Interviewer: The target is a type 1 glutamine amidotransferase-like domain-containing protein from Actinomycetes: MLYVAGGNTVVLLASLRRRGADVVLIEKVRAGLPYIGSSAGSIVTGPSLEPVSIMDDPSEAPELTDRNGLGLVDTVVIPHADGALPPYPPELITQIKQTYDSEYPLTFLDDDQALLVENGPPRLIASP

The starting nanobody, numbered sequentially along its chain, is: EVQLVESGGGLVQAGGSLRLSCVASGIDISHPPLAWYRQPPGNERDWVATIGSTKTLYADSVKGRFTVSRDNAKNTLYLQMNSLEPEDTATYYCWDHRNEIWGQGTLVTVSS

Predicted complex (target, then binder):
Amino acid sequence: MLYVAGGNTVVLLASLRRRGADVVLIEKVRAGLPYIGSSAGSIVTGPSLEPVSIMDDPSEAPELTDRNGLGLVDTVVIPHADGALPPYPPELITQIKQTYDSEYPLTFLDDDQALLVENGPPRLIASP
Amino acid sequence: EVQLVESGGGLVQAGGSLRLSCVASGIDISHPPLAWYRQPPGNERDWVATIGSTKTLYADSVKGRFTVSRDNAKNTLYLQMNSLEPEDTATYYCWDHRNEIWGQGTLVTVSS
């Protein structure tokens, strides 16, 4: 079982790619290694970081040339969905949904939740 | 040392326009995300708009009337407010997500 926590999502993804850890991670999870992600760790598993680009500074990871995620799940996680933190008010989350809902399936993750990935449809769980 | 300073607030008649400025020091405003918030008298601070790396998002209450822009050469974020209504009366703040700092605010009063 692998647990990946939060942080800056573009920095996390760049870090995984820089060392080739993304390839190993994808292989292991697809082979049955359970993966739990919270915040940034959940977002990187999807098809794209674009829906959360409103929340990131791409200059923190300038070596990333695209916004593609790891592709382990086909949904895009939108974090901070309960609107409890000042930088992520509920109306901003609503506008993200309105902007991207037609392009991607979206999964809304509250701050006390995590995403469990087991080579199948992901599940929301209580954060460990 | 990072600082954000808002200006351009004032008294304006309903239907009018104002442009607010947020001048940054010690940060590079070309690196999103940056936001505008407002605090109506006696109320909590409300989100107005966020400029991200690829898109700018607006609260429904201001969509179509307010526009965020920036001038990287002047290190300044702007909020153009058109078709102002009394409900837009608030102290307006800019916010820099990366450094987690607020400006001191500029008061906008819209009279009927």

Designer: Every structure and binding outcome here is computed rather than measured.

Interviewer: The first step is D28T/K55R. Binder D28 in CDR1 has no steady contact, while K55 in CDR2 rests against target T99 and Y100. What happens?

Designer: The modelled interaction gets much weaker, and no reliable pose emerges. Arginine's broader tip may fit poorly at 55, but the two replacements cannot be separated. The starting design remains the baseline.

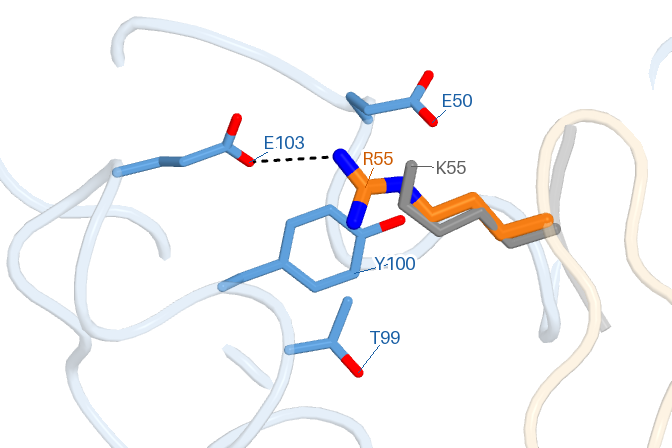
K55R near target E50, T99, Y100 and E103, with the old side chain gray, the new one orange and target residues blue. Here and below, any dashes link polar atoms that lie close in one sampled model; the text follows the consensus of the predictions, so the two can differ.

Interviewer: What about T50V/L57R in CDR2? Both old residues touch target I54, and binder L57 also meets target Q95, I96 and T99.

Designer: The pair is predicted to be harmful. The binder shifts pose: V50 meets target G20 and V23, and R57 forms a salt bridge with target D22 while sitting near the like-charged R17. The original, largely nonpolar patch may not welcome a charge.

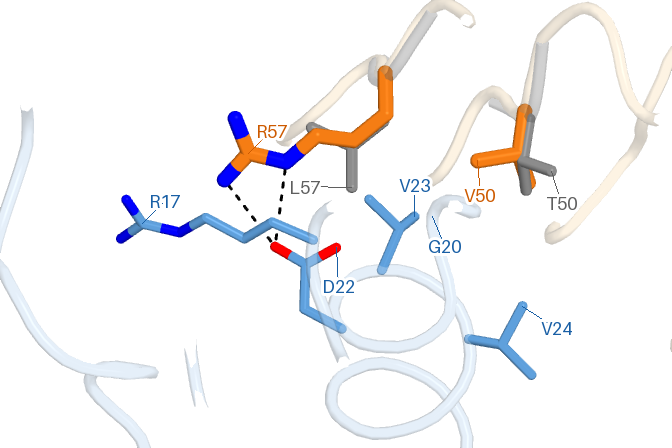
L57R and T50V with target R17, G20, D22 and V23, the old binder overlaid on the new pose.

Interviewer: And Y58V? This CDR2 tyrosine only grazes target Q95.

Designer: The modelled interaction gets weaker, so the baseline stays. Valine grazes the same residue, and the contacts don't explain the loss.

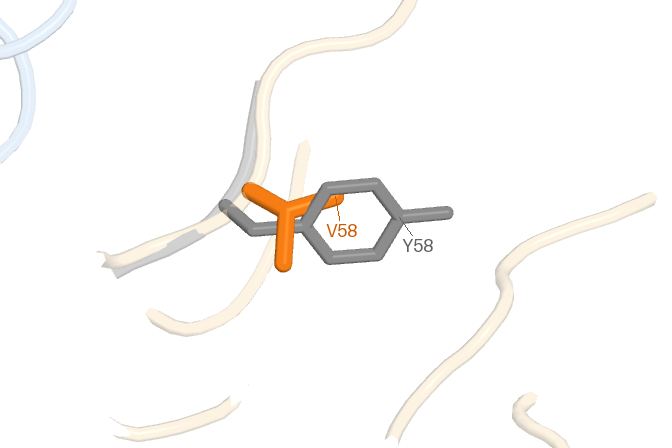
Y58V, with no target residue near enough to draw.

Interviewer: Next is Y58V/H97N, adding a replacement in CDR3, where H97 lies against target Y88 and hydrogen-bonds to it.

Designer: Together they are predicted to be helpful, and become the baseline. N97 only brushes target P87 and Y88, but binder R98 gains a salt bridge with target E60. Since Y58V alone is unfavorable, the benefit seems to come from H97N or the pairing. A smaller residue may let the loop settle differently.

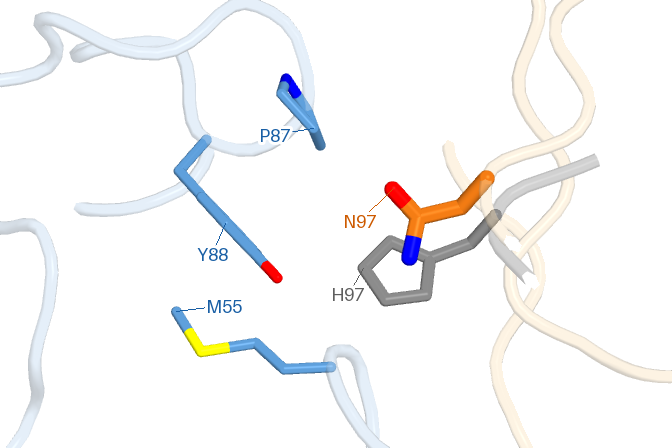
H97N beside target M55, P87 and Y88.

Interviewer: How does T54L/W95P fare? Binder T54 in CDR2 hydrogen-bonds to target E50 and S53, and W95 in CDR3 lightly touches target P87.

Designer: It is predicted to be very harmful. L54 rests on target S53 without those bonds, P95 has no steady contact, and binder R98 loses its salt bridge to target D57. Leucine may be too greasy for this polar spot, or proline may distort the base of CDR3.

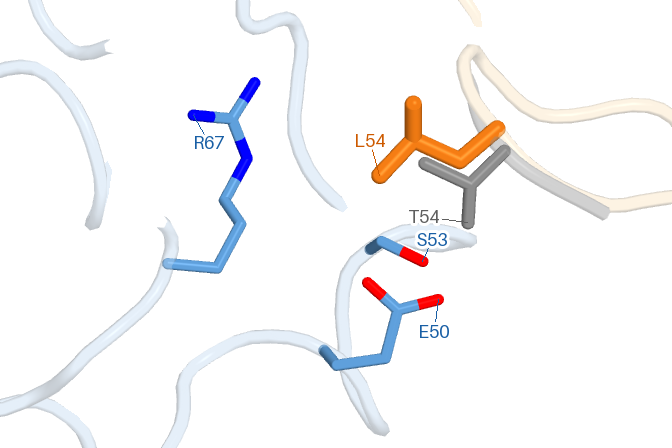
T54L near target E50, S53 and R67.

Interviewer: Then T54D, replacing that same hydrogen-bonding threonine?

Designer: The modelled interaction gets stronger, and D54 joins the baseline. It forms a salt bridge with target R67, while binder P33 leaves target M55 and settles against P87 and Y88. Complementary charge and this adjusted seating probably outweigh the lost hydrogen bonds.

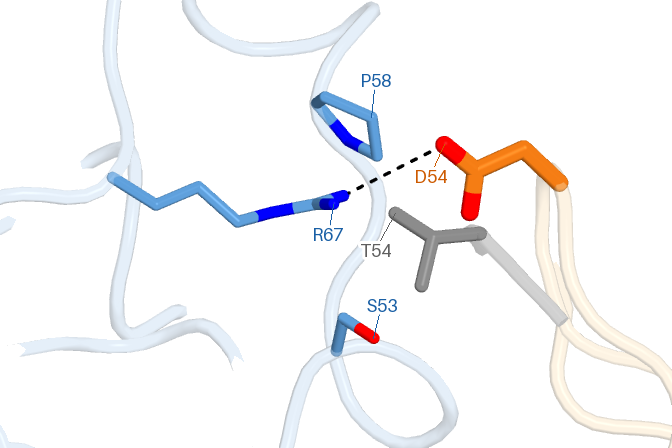
T54D with target S53, P58 and R67, the old binder overlaid on the new pose.

Interviewer: Consider L57Y/N99H. Binder L57 now contacts target I54 and L92, and N99 in CDR3 has no steady partner.

Designer: This step is predicted to be helpful, and both replacements carry forward. Y57 spans target I54, L92, Q95 and I96, and binder K55 gains a hydrogen bond to the backbone of target E50. The broad ring plausibly covers these helical surfaces better. H99 makes no steady contact, though an indirect contribution remains possible.

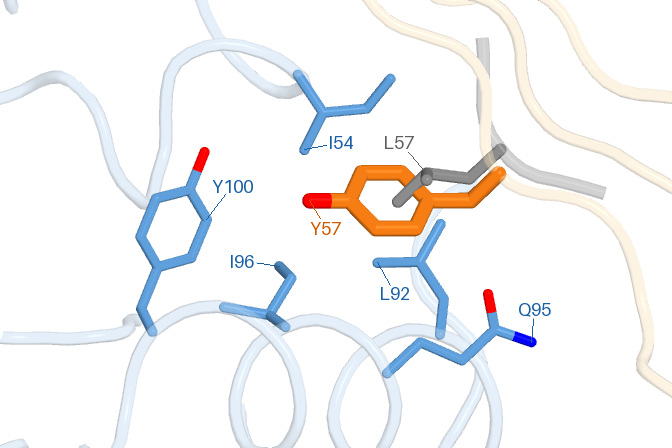
L57Y among target I54, L92, Q95, I96 and Y100.

Interviewer: What does W95V/N97D do? In CDR3, W95 lies on target P86 and P87, and N97 on P87.

Designer: The modelled interaction gets far weaker. V95 keeps only target P86, although D97 touches P87 and Y88 and hydrogen-bonds to the latter. Losing a large ring against the prolines could be costly, as could adding negative charge near an acidic target surface.

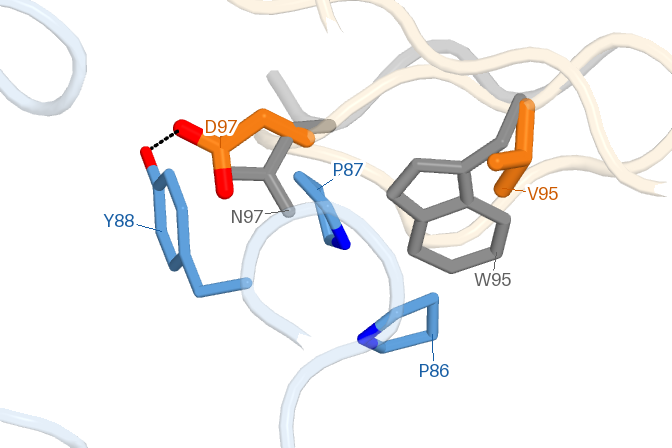
N97D and W95V against target P86, P87 and Y88.

Interviewer: Now D54S/Y57L. In this baseline, binder D54 only skims target S53 and R67, while Y57 covers target I54, L92, Q95 and I96.

Designer: The prediction is that this is strongly harmful. S54 has no steady contact, though L57 reaches the same four residues as tyrosine. Binder P33 leaves target P87 and Y88, and binder Y37 loses its backbone bond to target P86. The charge, the ring or both may help seat the binder on that loop.

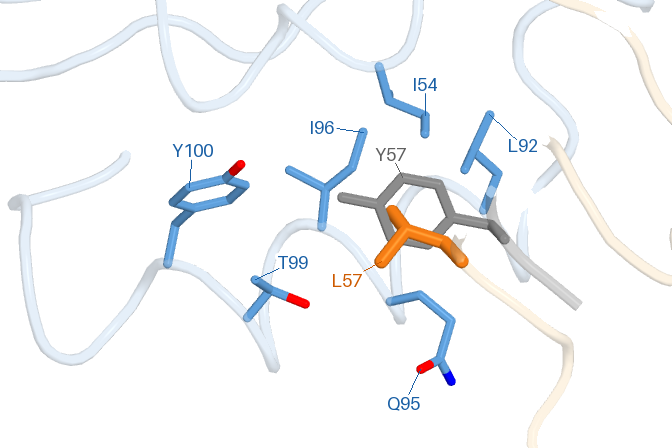
Y57L among target I54, L92, Q95 and I96.

Interviewer: And V58P? The backbone of binder V58 hydrogen-bonds to target Q95.

Designer: With proline, the modelled interaction gets weaker. That backbone bond survives, but framework residue D60 of the binder loses its own bond to target Q95. The rigid ring may shift the stretch following CDR2.

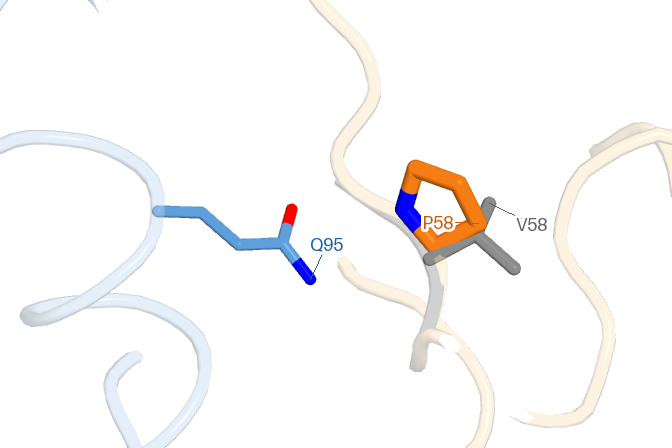
V58P beside target Q95.

Interviewer: What about S53I in CDR2? The serine hydrogen-bonds to the backbone of target D56 and touches target P58.

Designer: Isoleucine is predicted to be harmful. It retains the target P58 contact without the hydrogen bond, and binder K55 loses its bond to the backbone of target E50. A bulky, branched side chain may be nudging the loop out of place.

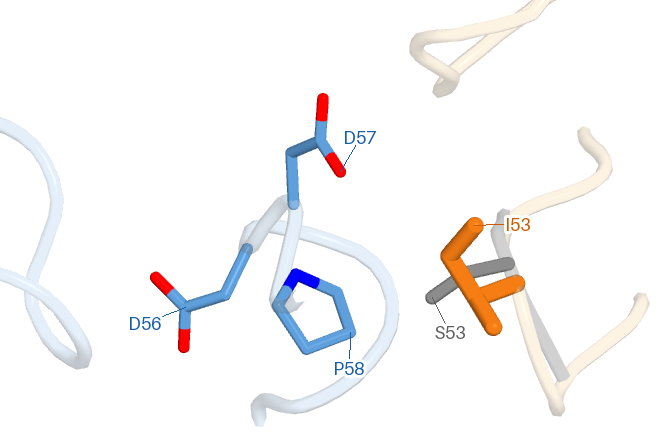
S53I near target D56, D57 and P58.

Interviewer: Take P32V/Y57I. Binder P32 in CDR1 brushes target D56 and D57, and Y57 sits on the patch around target I54 and L92.

Designer: The modelled interaction gets much weaker, with no dependable pose. Proline may hold CDR1 in shape, and isoleucine may cover the patch poorly, but neither is isolated.

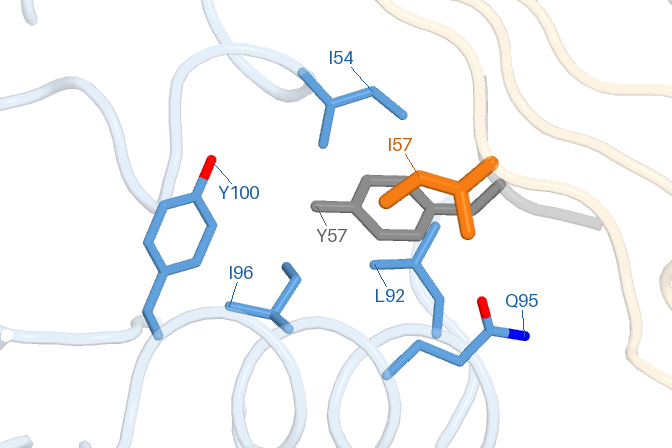
Y57I among target I54, L92, Q95 and I96.

Interviewer: How about S53A, again replacing the serine that meets target D56 and P58?

Designer: It is predicted to be harmless, with about the same result, so the baseline keeps serine. Alanine touches target P58 without the hydrogen bond. That bond therefore looks dispensable, suggesting that isoleucine's trouble is its size or shape.

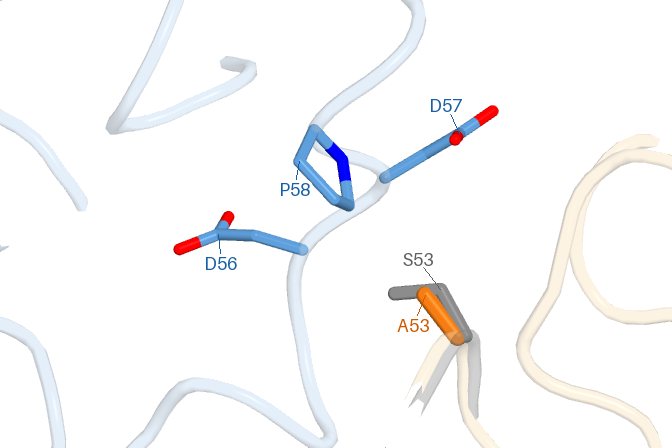
S53A near target D56, D57 and P58.

Interviewer: Next, H31A/P33N in CDR1. H31 hydrogen-bonds to target D57, and P33 nestles against target P87 and Y88.

Designer: This pair is predicted to be very harmful. A31 has no steady contact, N33 only skims target I54, M55, P87 and Y88, and binder W102 loses target P86. Removing a polar anchor and a snug nonpolar ring together probably loosens the fit.

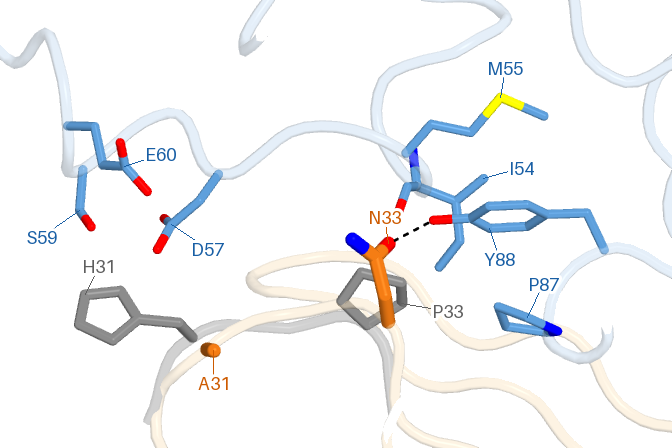
P33N and H31A near target I54, M55, D57, P87 and Y88.

Interviewer: What happens with I51L/S53T in CDR2? Binder I51 hardly reaches target I54, and S53 has its contacts with target D56 and P58.

Designer: The modelled interaction gets weaker. L51 remains marginal, and T53 touches target P58 and hydrogen-bonds to target D57. However, binder K55 loses its bonds to target S53 and the E50 backbone. That echoes S53I, hinting that branching at 53 disturbs the loop, although I51L may contribute.

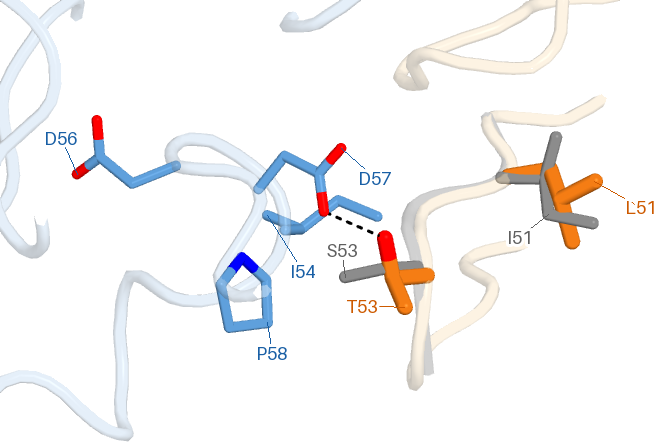
S53T and I51L near target I54, D56, D57 and P58.

Interviewer: And T50I/S53A? Binder T50 touches target I54, P87 and L92 and hydrogen-bonds to the P87 backbone. Binder S53 meets target D56 and P58.

Designer: It is predicted to be severely harmful, leaving no trustworthy pose. Because S53A alone is tolerated, T50I is the likely cause. Isoleucine adds bulk and lacks the hydroxyl, which valine also lacks in the earlier T50V/L57R.

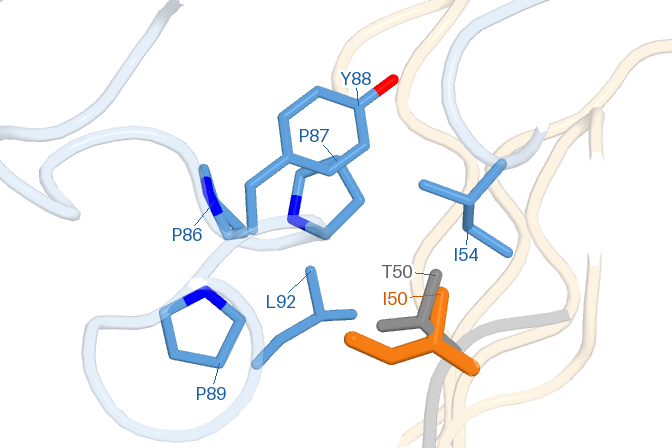
T50I overlaid on the earlier pose, with target I54, P87, Y88 and L92.

Interviewer: What about S53T/Y57K? Binder S53 sits by target D56 and P58, and Y57 covers target I54, L92, Q95 and I96.

Designer: The modelled interaction gets far weaker, and no convincing pose appears. Lysine would bring a charge onto a mostly nonpolar patch, as arginine would, but threonine at 53 may share the blame.

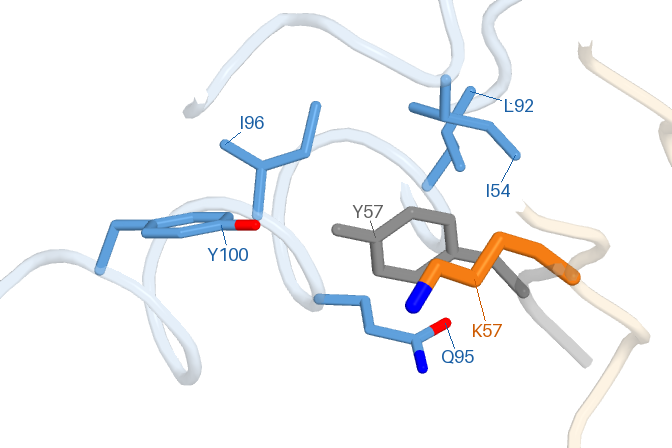
Y57K among target I54, L92, Q95 and I96.

Interviewer: Which design comes out best overall?

Designer: The baseline carrying T54D/L57Y/Y58V/H97N/N99H. Its predicted interaction is far stronger than the start's, with a confidently modelled interface. Its sequence is: EVQLVESGGGLVQAGGSLRLSCVASGIDISHPPLAWYRQPPGNERDWVATIGSDKTYVADSVKGRFTVSRDNAKNTLYLQMNSLEPEDTATYYCWDNRHEIWGQGTLVTVSS

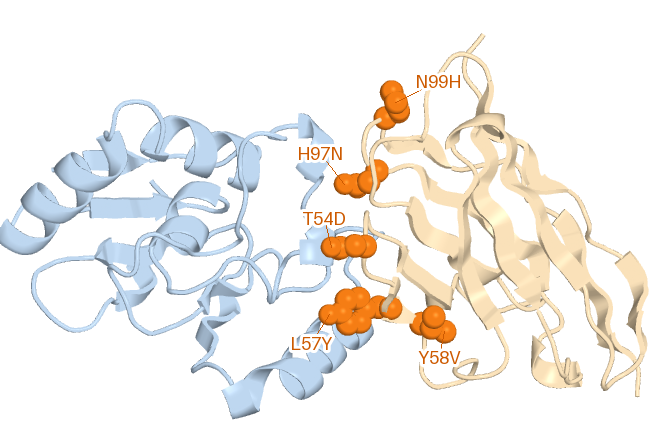
The final complex, with the target pale blue, the binder pale orange and side chains that differ from the start as orange spheres.

Interviewer: So what does this target want from a binder?

Designer: The predictions favor covering two neighboring, largely nonpolar surfaces. Binder Y57 lays an aromatic ring across target I54, L92, Q95 and I96, with framework W47 also meeting L92. Binder P33, Y37, W95 and W102 set rings against the target's P86 to Y88 loop. Between them, binder 50 suits a small hydroxyl-bearing residue that can bond to the loop's backbone.

Around that core, they favor polar partners: binder H31 for target D57, K55 for target E50 and R98 for target E60. Aspartate is preferred at binder 54, near target R67, though its salt bridge is not consistently present. Binder 53 should stay small, either serine or alanine, and N97 is favored alongside V58.

They disfavor branched residues at binder 53, isoleucine at 50 and proline at 58. Charge at binder 57 and loss of the rings at 32, 33 or 95 also look worth avoiding, though that evidence comes only from paired replacements.